# Fitting a minibinder to a STAS domain protein

The site on this STAS domain-containing protein from Pseudoalteromonas poses a problem of mixed chemistry. Its helices and loops set aromatic and aliphatic side chains among polar and charged ones, so a binder must cover nonpolar surface without stranding groups that need water or a hydrogen-bond partner.

Target sequence: MSECFKFPSELTIYEVQETFNEVKSYISDKEEVSFDFSETTEVDSAGLQLIIWVVYHSQKVGLNIETISTNELIEARFKKLGVGISTPKIE

Starting minibinder, 91 residues: RNESRRRIRIRAVKRGGTATVTAIDENGNTLTRTFPLDDGLLSDDSIDEIMSSVSRFFNGDSFAMFELIKALFQGKVITARKSIELFDELA

Folding the sequences together gives this model.
């Protein structure tokens, strides 16, 4: 059974450094991960870049992403960038 | 927001064939660097140089490095893919 990593309600430049370190630690000893962005209601460009990196990095290192919970804000931001949350490809 | 939040500022402004990156620390000291653009983007050499310069200016402070990546992306002088690669370098 894998734990789910919950992202904070505010994910801005002021939260990115700590969240980056925490999610790295969460990933470091797992083969299966889940991410919960559903409570994130404020995100800036740095926060969005972190979210993209988390999914991309997990896939790149071969982790099984079991679930990704999102909300309308996060989905809209990813759509504007042309990036799918579940399979981020940036071309 | 809490007034104790760090008050550094990093901006990247694209003008014609160049980008100017300005960094201001909490004491008001400034760093300004201008780079040529290739098809509107910073070359890898320019990215390496500004990453180095900002790192030295802020004594290796990782908050400042996240601020720099945010500023470069918001200034449209790096791609989303490059920004994720830079996150990987900070990992």
């Amino acid at each position: 059974m894998s734990e789910c990593f919950k992202f904070p309600s505010e994910l801005t430049i002021y939260e990115v450094q700590e969240t980056f370190n925490e999610v790295k630690s969460y990933i470091s000893d797992k083969e299966e991960v889940s991410f919960d962005f559903s409570e994130t209601t404020e995100v800036d460009s740095a926060g969005l870049q972190l979210i993209i990196w988390v999914v991309y990095h997990s896939q790149k290192v071969g982790l099984n992403i079991e679930t990704i919970s999102t909300n309308e804000l996060i989905e809209a931001r990813f759509k504007k960038l042309g990036v799918g949350i579940s399979t981020p490809k940036i071309e | 927001r809490n007034e104790s939040r760090r008050r550094i500022r990093i901006r990247a402004v694209k003008r014609g064939g160049t980008a100017t990156v300005t960094a201001i620390d909490e004491n008001g000291n400034t760093l300004t660097r201008t780079f040529p653009l290739d098809d509107g983007l910073l070359s890898d050499d320019s990215i390496d140089e500004i990453m180095s310069s900002v790192s030295r200016f802020f004594n290796g402070d990782s908050f400042a490095m996240f601020e720099l990546i945010k500023a470069l992306f918001q200034g449209k002088v790096i791609t989303a893919r490059k920004s994720i690669e830079l996150f990987d370098e900070l990992a």

All structures here are computational predictions, and all outcomes are computed at the interface rather than measured. Each mutant is built on and compared with the working design, the best so far.

## Methionine in place of Gln74

Gln74, in the binder's second helix, rests against target Ser45. With methionine here, predicted affinity is severely compromised. No reliable bound arrangement emerges, perhaps because the serine hydroxyl needs a more polar neighbor.

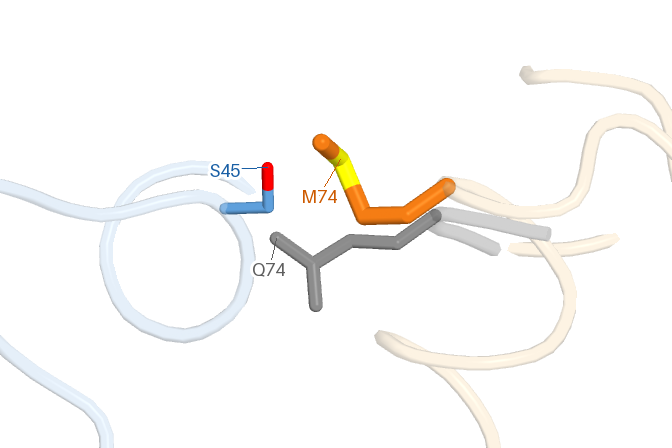
Methionine (orange) in place of binder Gln74 (gray), with target Ser45 (blue). Only one of the repeated predictions is pictured each time, with dashes for its possible hydrogen bonds; a bond that most other predictions lack is treated as absent in the text.

## Glutamate in place of Phe87

Phe87, in the binder's third helix, lies among target Val16, Phe20, Gln49, Leu50 and Trp53. The glutamate variant is predicted to be a far weaker binder than the working design. Its placement is uncertain, but burying a carboxylate in this largely nonpolar patch is probably costly.

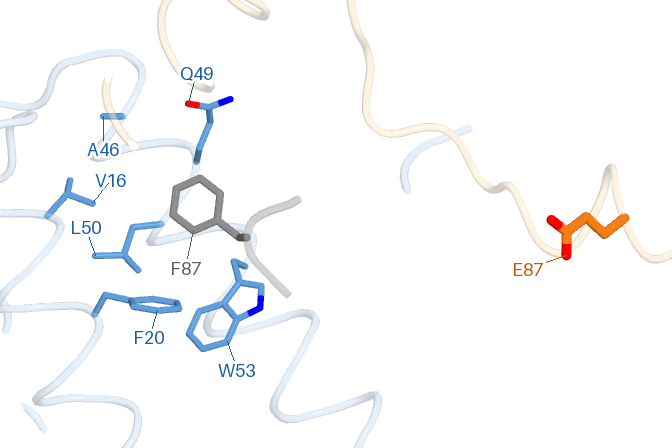
Glutamate in place of Phe87, overlaid on the earlier pose, with target Val16, Phe20, Leu50 and Trp53.

## Leucine in place of Ser62, methionine in place of Phe87

Binder Ser62 hydrogen-bonds to target Gln17, while Phe87 occupies the patch just described. The binder bearing leucine and methionine outperforms the working design in prediction, and both mutations are carried forward.

Leu62 meets target Gln17 and Phe20, and Met87 retains Gln49, Leu50 and Trp53. Among other shifts, binder Asp88 gains a hydrogen bond to target His57, and binder Arg5 loses its salt bridge to target Glu15. Leucine may take over covering Phe20 while flexible methionine adapts to the patch, but neither can be credited alone.

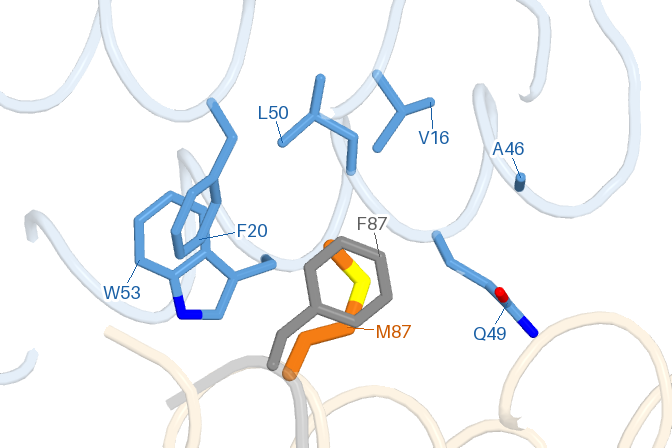
Methionine in place of Phe87, with target Phe20, Gln49, Leu50 and Trp53.

## Isoleucine in place of Ala80

Ala80, in the binder's third helix, makes no lasting contact with the target. With isoleucine, predicted affinity is greatly improved, and the mutation is kept. The branched chain reaches target Ile52 and Val83, probably burying nonpolar surface that a methyl group cannot cover.

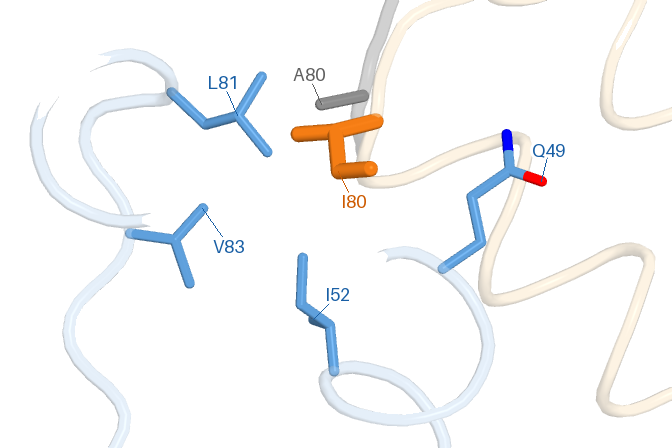
Isoleucine in place of Ala80, with target Ile52, Leu81 and Val83.

## Aspartate in place of Gln74

Binder Gln74 touches target Ser45. The aspartate variant is a stronger predicted binder than the working design and replaces it. Asp74 hydrogen-bonds to the serine, although binder Lys70 trades its salt bridge with target Asp44 for simple contact. A short, strong acceptor seems to suit this hydroxyl better than glutamine or methionine does.

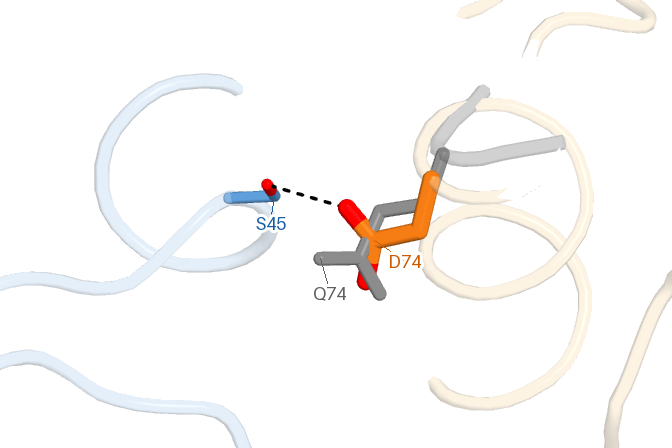
Aspartate in place of Gln74, with target Ser45.

## Histidine in place of Lys70, phenylalanine in place of Ile84

Binder Lys70 lies along target Ile13, Asp44 and Ala46, and binder Ile84 against target Gln49, Ile52, Trp53 and Tyr56. The double mutant is predicted to underperform the working design badly. It has no dependable docking geometry. Either rigid ring might crowd the interface, and their effects cannot be separated.

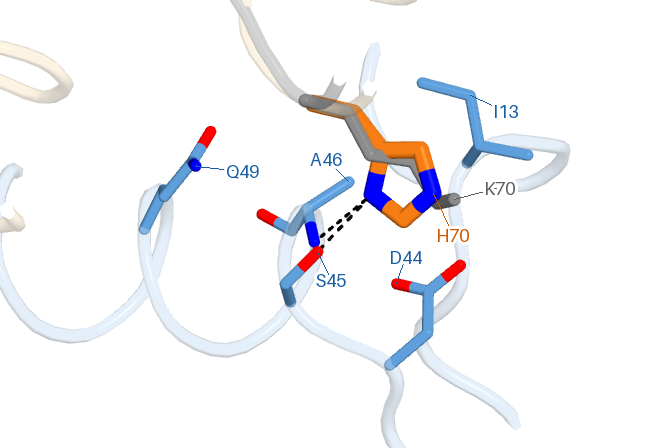
Histidine in place of Lys70, with target Ile13, Asp44 and Ala46.

## Alanine in place of Ile84

This mutation shortens the binder side chain facing target Gln49, Ile52, Trp53 and Tyr56. Predicted affinity is essentially unaltered, and isoleucine stays. Alanine keeps all these neighbors except Gln49, which now engages binder Ile80 and the backbone of binder Ile69. Such adjustments may offset the lost bulk.

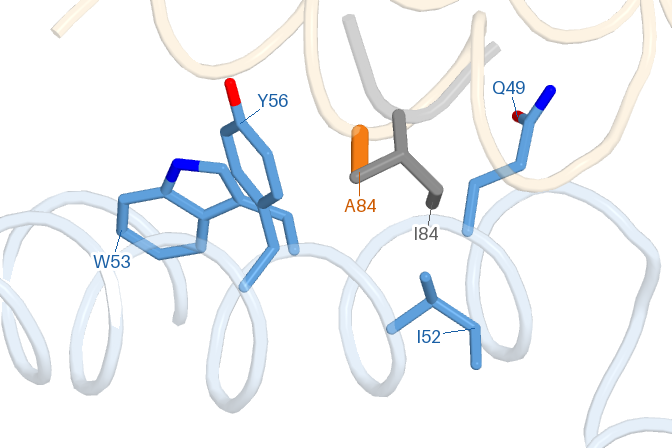
Alanine in place of Ile84, with target Gln49, Ile52, Trp53 and Tyr56.

## Histidine in place of Glu67

Glu67, in the binder's second helix, leans on target Ile13. The histidine variant is much like the working design in predicted binding and is not adopted. His67 keeps the contact, though binder Lys70 loses its own with Ile13. The negative charge appears dispensable.

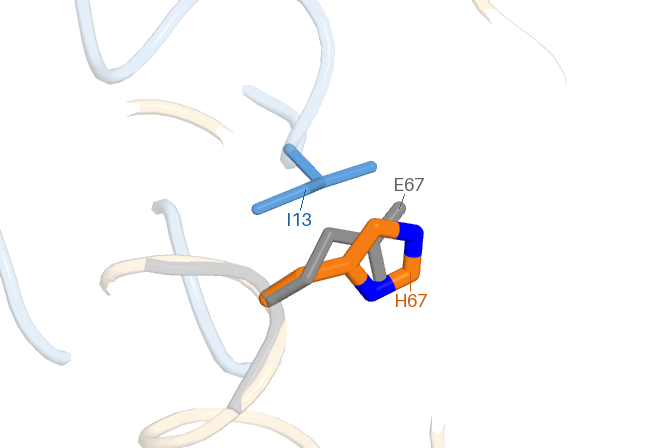
Histidine in place of Glu67, with target Ile13.

## Valine in place of Glu67

The same glutamate beside target Ile13 now gives way to a small hydrocarbon. The binder bearing valine is computed to perform like the working design, so glutamate remains. Valine also touches Ile13, suggesting that quite different side chains can supply this contact.

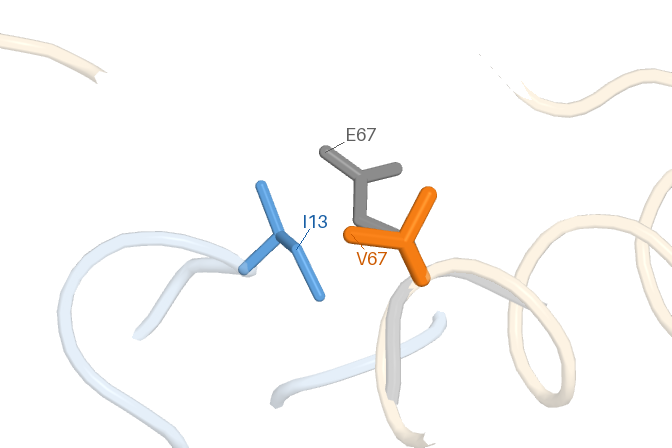
Valine in place of Glu67, with target Ile13.

## Aspartate in place of Phe73

Phe73, in the binder's second helix, covers target Ser45 and Leu81. With aspartate, predicted affinity is sharply compromised. Asp73 hydrogen-bonds to target Gln49 instead, which apparently cannot repay the loss of aromatic packing and the cost of stripping water from a charge.

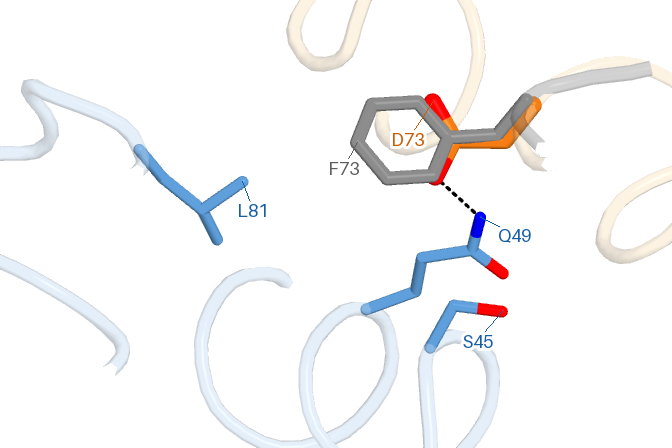
Aspartate in place of Phe73, with target Ser45, Gln49 and Leu81.

## Tryptophan in place of Asp88

Binder Asp88 hydrogen-bonds to target Trp53 and His57, lies against Trp53 and Tyr56, and forms a salt bridge with Lys60. The tryptophan variant is modelled as a far weaker binder than the working design. The indole merely rests on His57 and Lys60, so the likely cause is loss of the carboxylate's polar network.

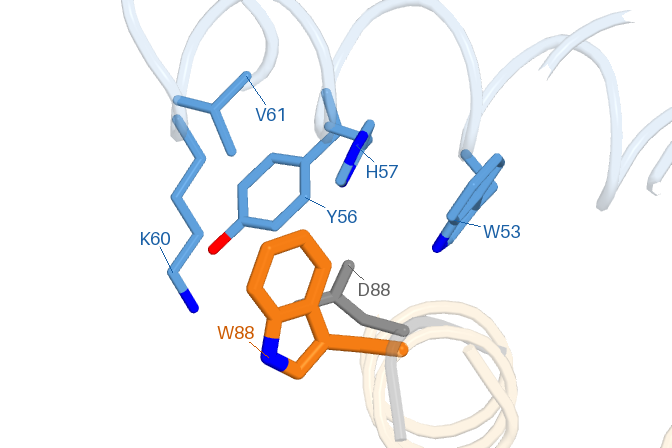
Tryptophan in place of Asp88, with target Trp53, Tyr56, His57 and Lys60.

## Proline in place of Ile84, phenylalanine in place of Met87

Both binder residues touch target Gln49 and Trp53, with Ile84 also reaching Ile52 and Tyr56, and Met87 reaching Leu50. The binder bearing both mutations falls far below the working design in predicted binding. It cannot be placed reliably on the target. Proline, lacking a backbone NH, may disrupt the third helix. Phenylalanine is accommodated in the starting design, but is not tested alone in this setting.

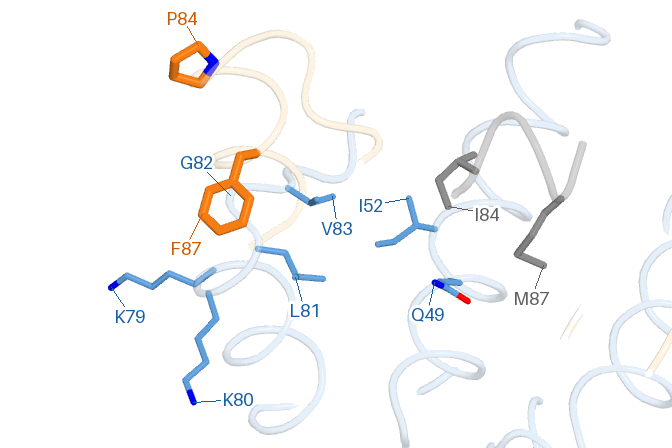
Proline in place of Ile84 and phenylalanine in place of Met87, overlaid on the earlier pose, with target Gln49, Ile52, Leu81 and Val83.

## Leucine in place of Phe66

Phe66, in the binder's second helix, contacts target Val16, Gln17 and Phe20. With leucine, expected affinity is about the same, and phenylalanine is retained. Leu66 no longer reaches Phe20, but binder Leu90 does, which may compensate.

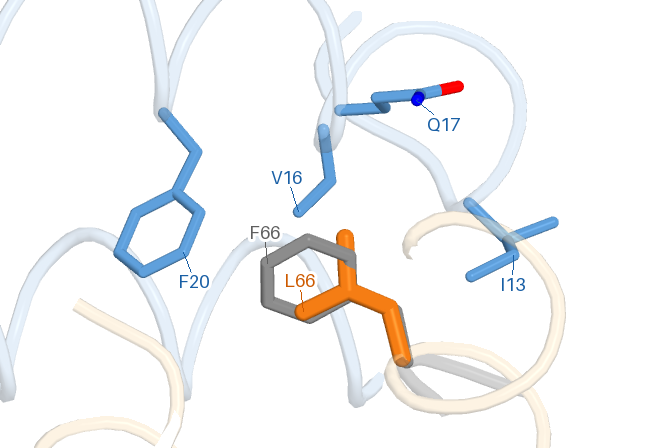
Leucine in place of Phe66, with target Val16, Gln17 and Phe20.

## Tryptophan in place of Phe66, lysine in place of Ile84

Binder Phe66 faces target Val16, Gln17 and Phe20, while Ile84 faces target Gln49, Ile52, Trp53 and Tyr56. This variant is predicted to bind far more weakly than the working design.

Trp66 adds target Leu50, but Lys84 loses Gln49 and Trp53. Binder Asp88 also gives up its aromatic packing and its hydrogen bond to target His57. Either the larger ring or a charge against nonpolar surface could be unsettling the third helix.

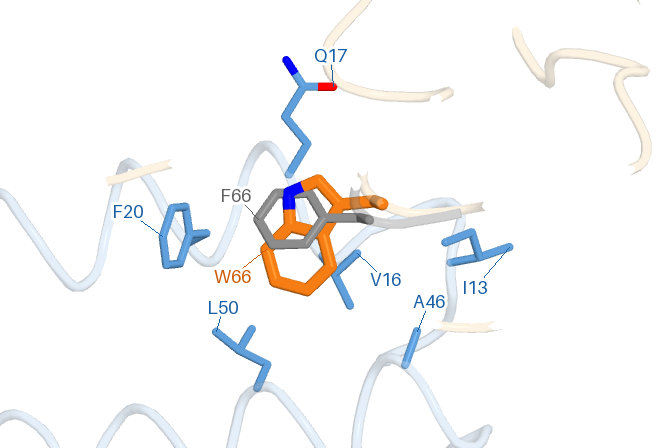
Tryptophan in place of Phe66, with target Val16, Gln17, Phe20 and Leu50.

## Alanine in place of Ile80

In the working design, binder Ile80 sits against target Ile52 and Leu81. The binder bearing alanine underperforms that design in prediction. Ala80 only grazes target Val83, supporting the inference that this position needs nonpolar reach.

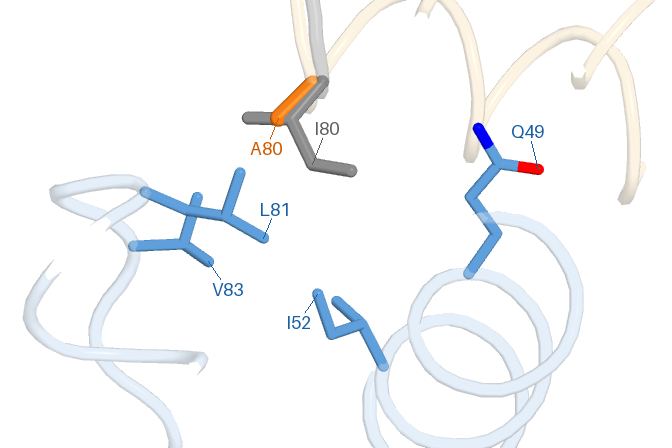
Alanine in place of Ile80, with target Ile52, Leu81 and Val83.

## Histidine in place of Arg1

Binder Arg1, in a terminal loop, pairs with target Glu42 in the starting design but has no persistent partner in the working design. With histidine, predicted affinity is effectively unaltered, and arginine stays. His1 finds no regular partner either, which probably explains the indifference.

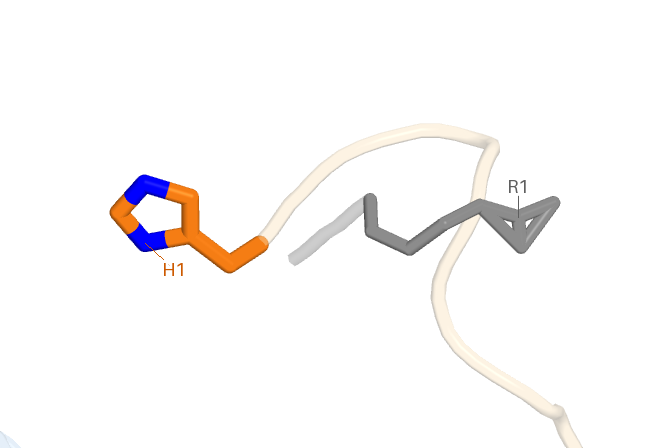
Histidine in place of Arg1, with the old binder overlaid on the new pose and no target residue near enough to draw.

## What the target asks of a binder

The best design of the series carries leucine in place of Ser62, aspartate in place of Gln74, isoleucine in place of Ala80 and methionine in place of Phe87. Its predicted binding is far better than that of the start, and its interface is modelled with confidence.

Final sequence: RNESRRRIRIRAVKRGGTATVTAIDENGNTLTRTFPLDDGLLSDDSIDEIMSSVSRFFNGDLFAMFELIKALFDGKVITIRKSIELMDELA

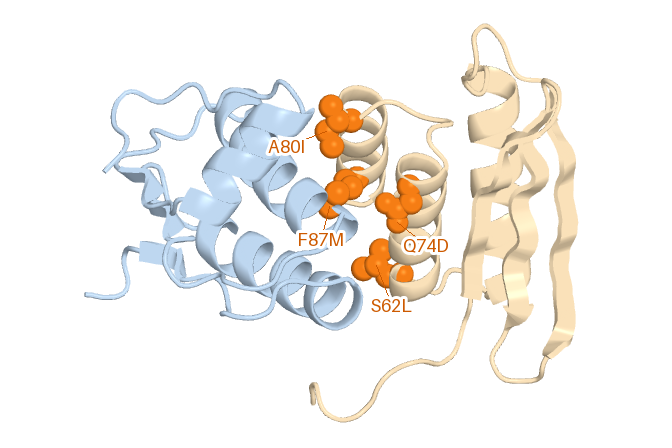
The final complex, with the target pale blue, the binder pale orange and side chains that differ from the start as orange spheres.

The binder's second and third helices carry the interface. The predictions favor substantial nonpolar side chains at binder positions 73 and 80, covering the target around Leu81 and Ile52. They also favor Leu62 and Met87, assessed as a pair, over target Phe20, Leu50 and Trp53. Carboxylates are favored where polar partners await them: Asp74 at target Ser45, and Asp88 at target Trp53, His57 and Lys60.

Binder positions 1 and 67 tolerate the changes tried, 66 accepts leucine, and 84 accepts alanine. The predictions disfavor acids at 73 or 87, methionine at 74, alanine at 80 and tryptophan at 88. Phenylalanine, proline and lysine at 84 also warrant caution, as do histidine at 70 and tryptophan at 66, though each is seen only in a double mutant.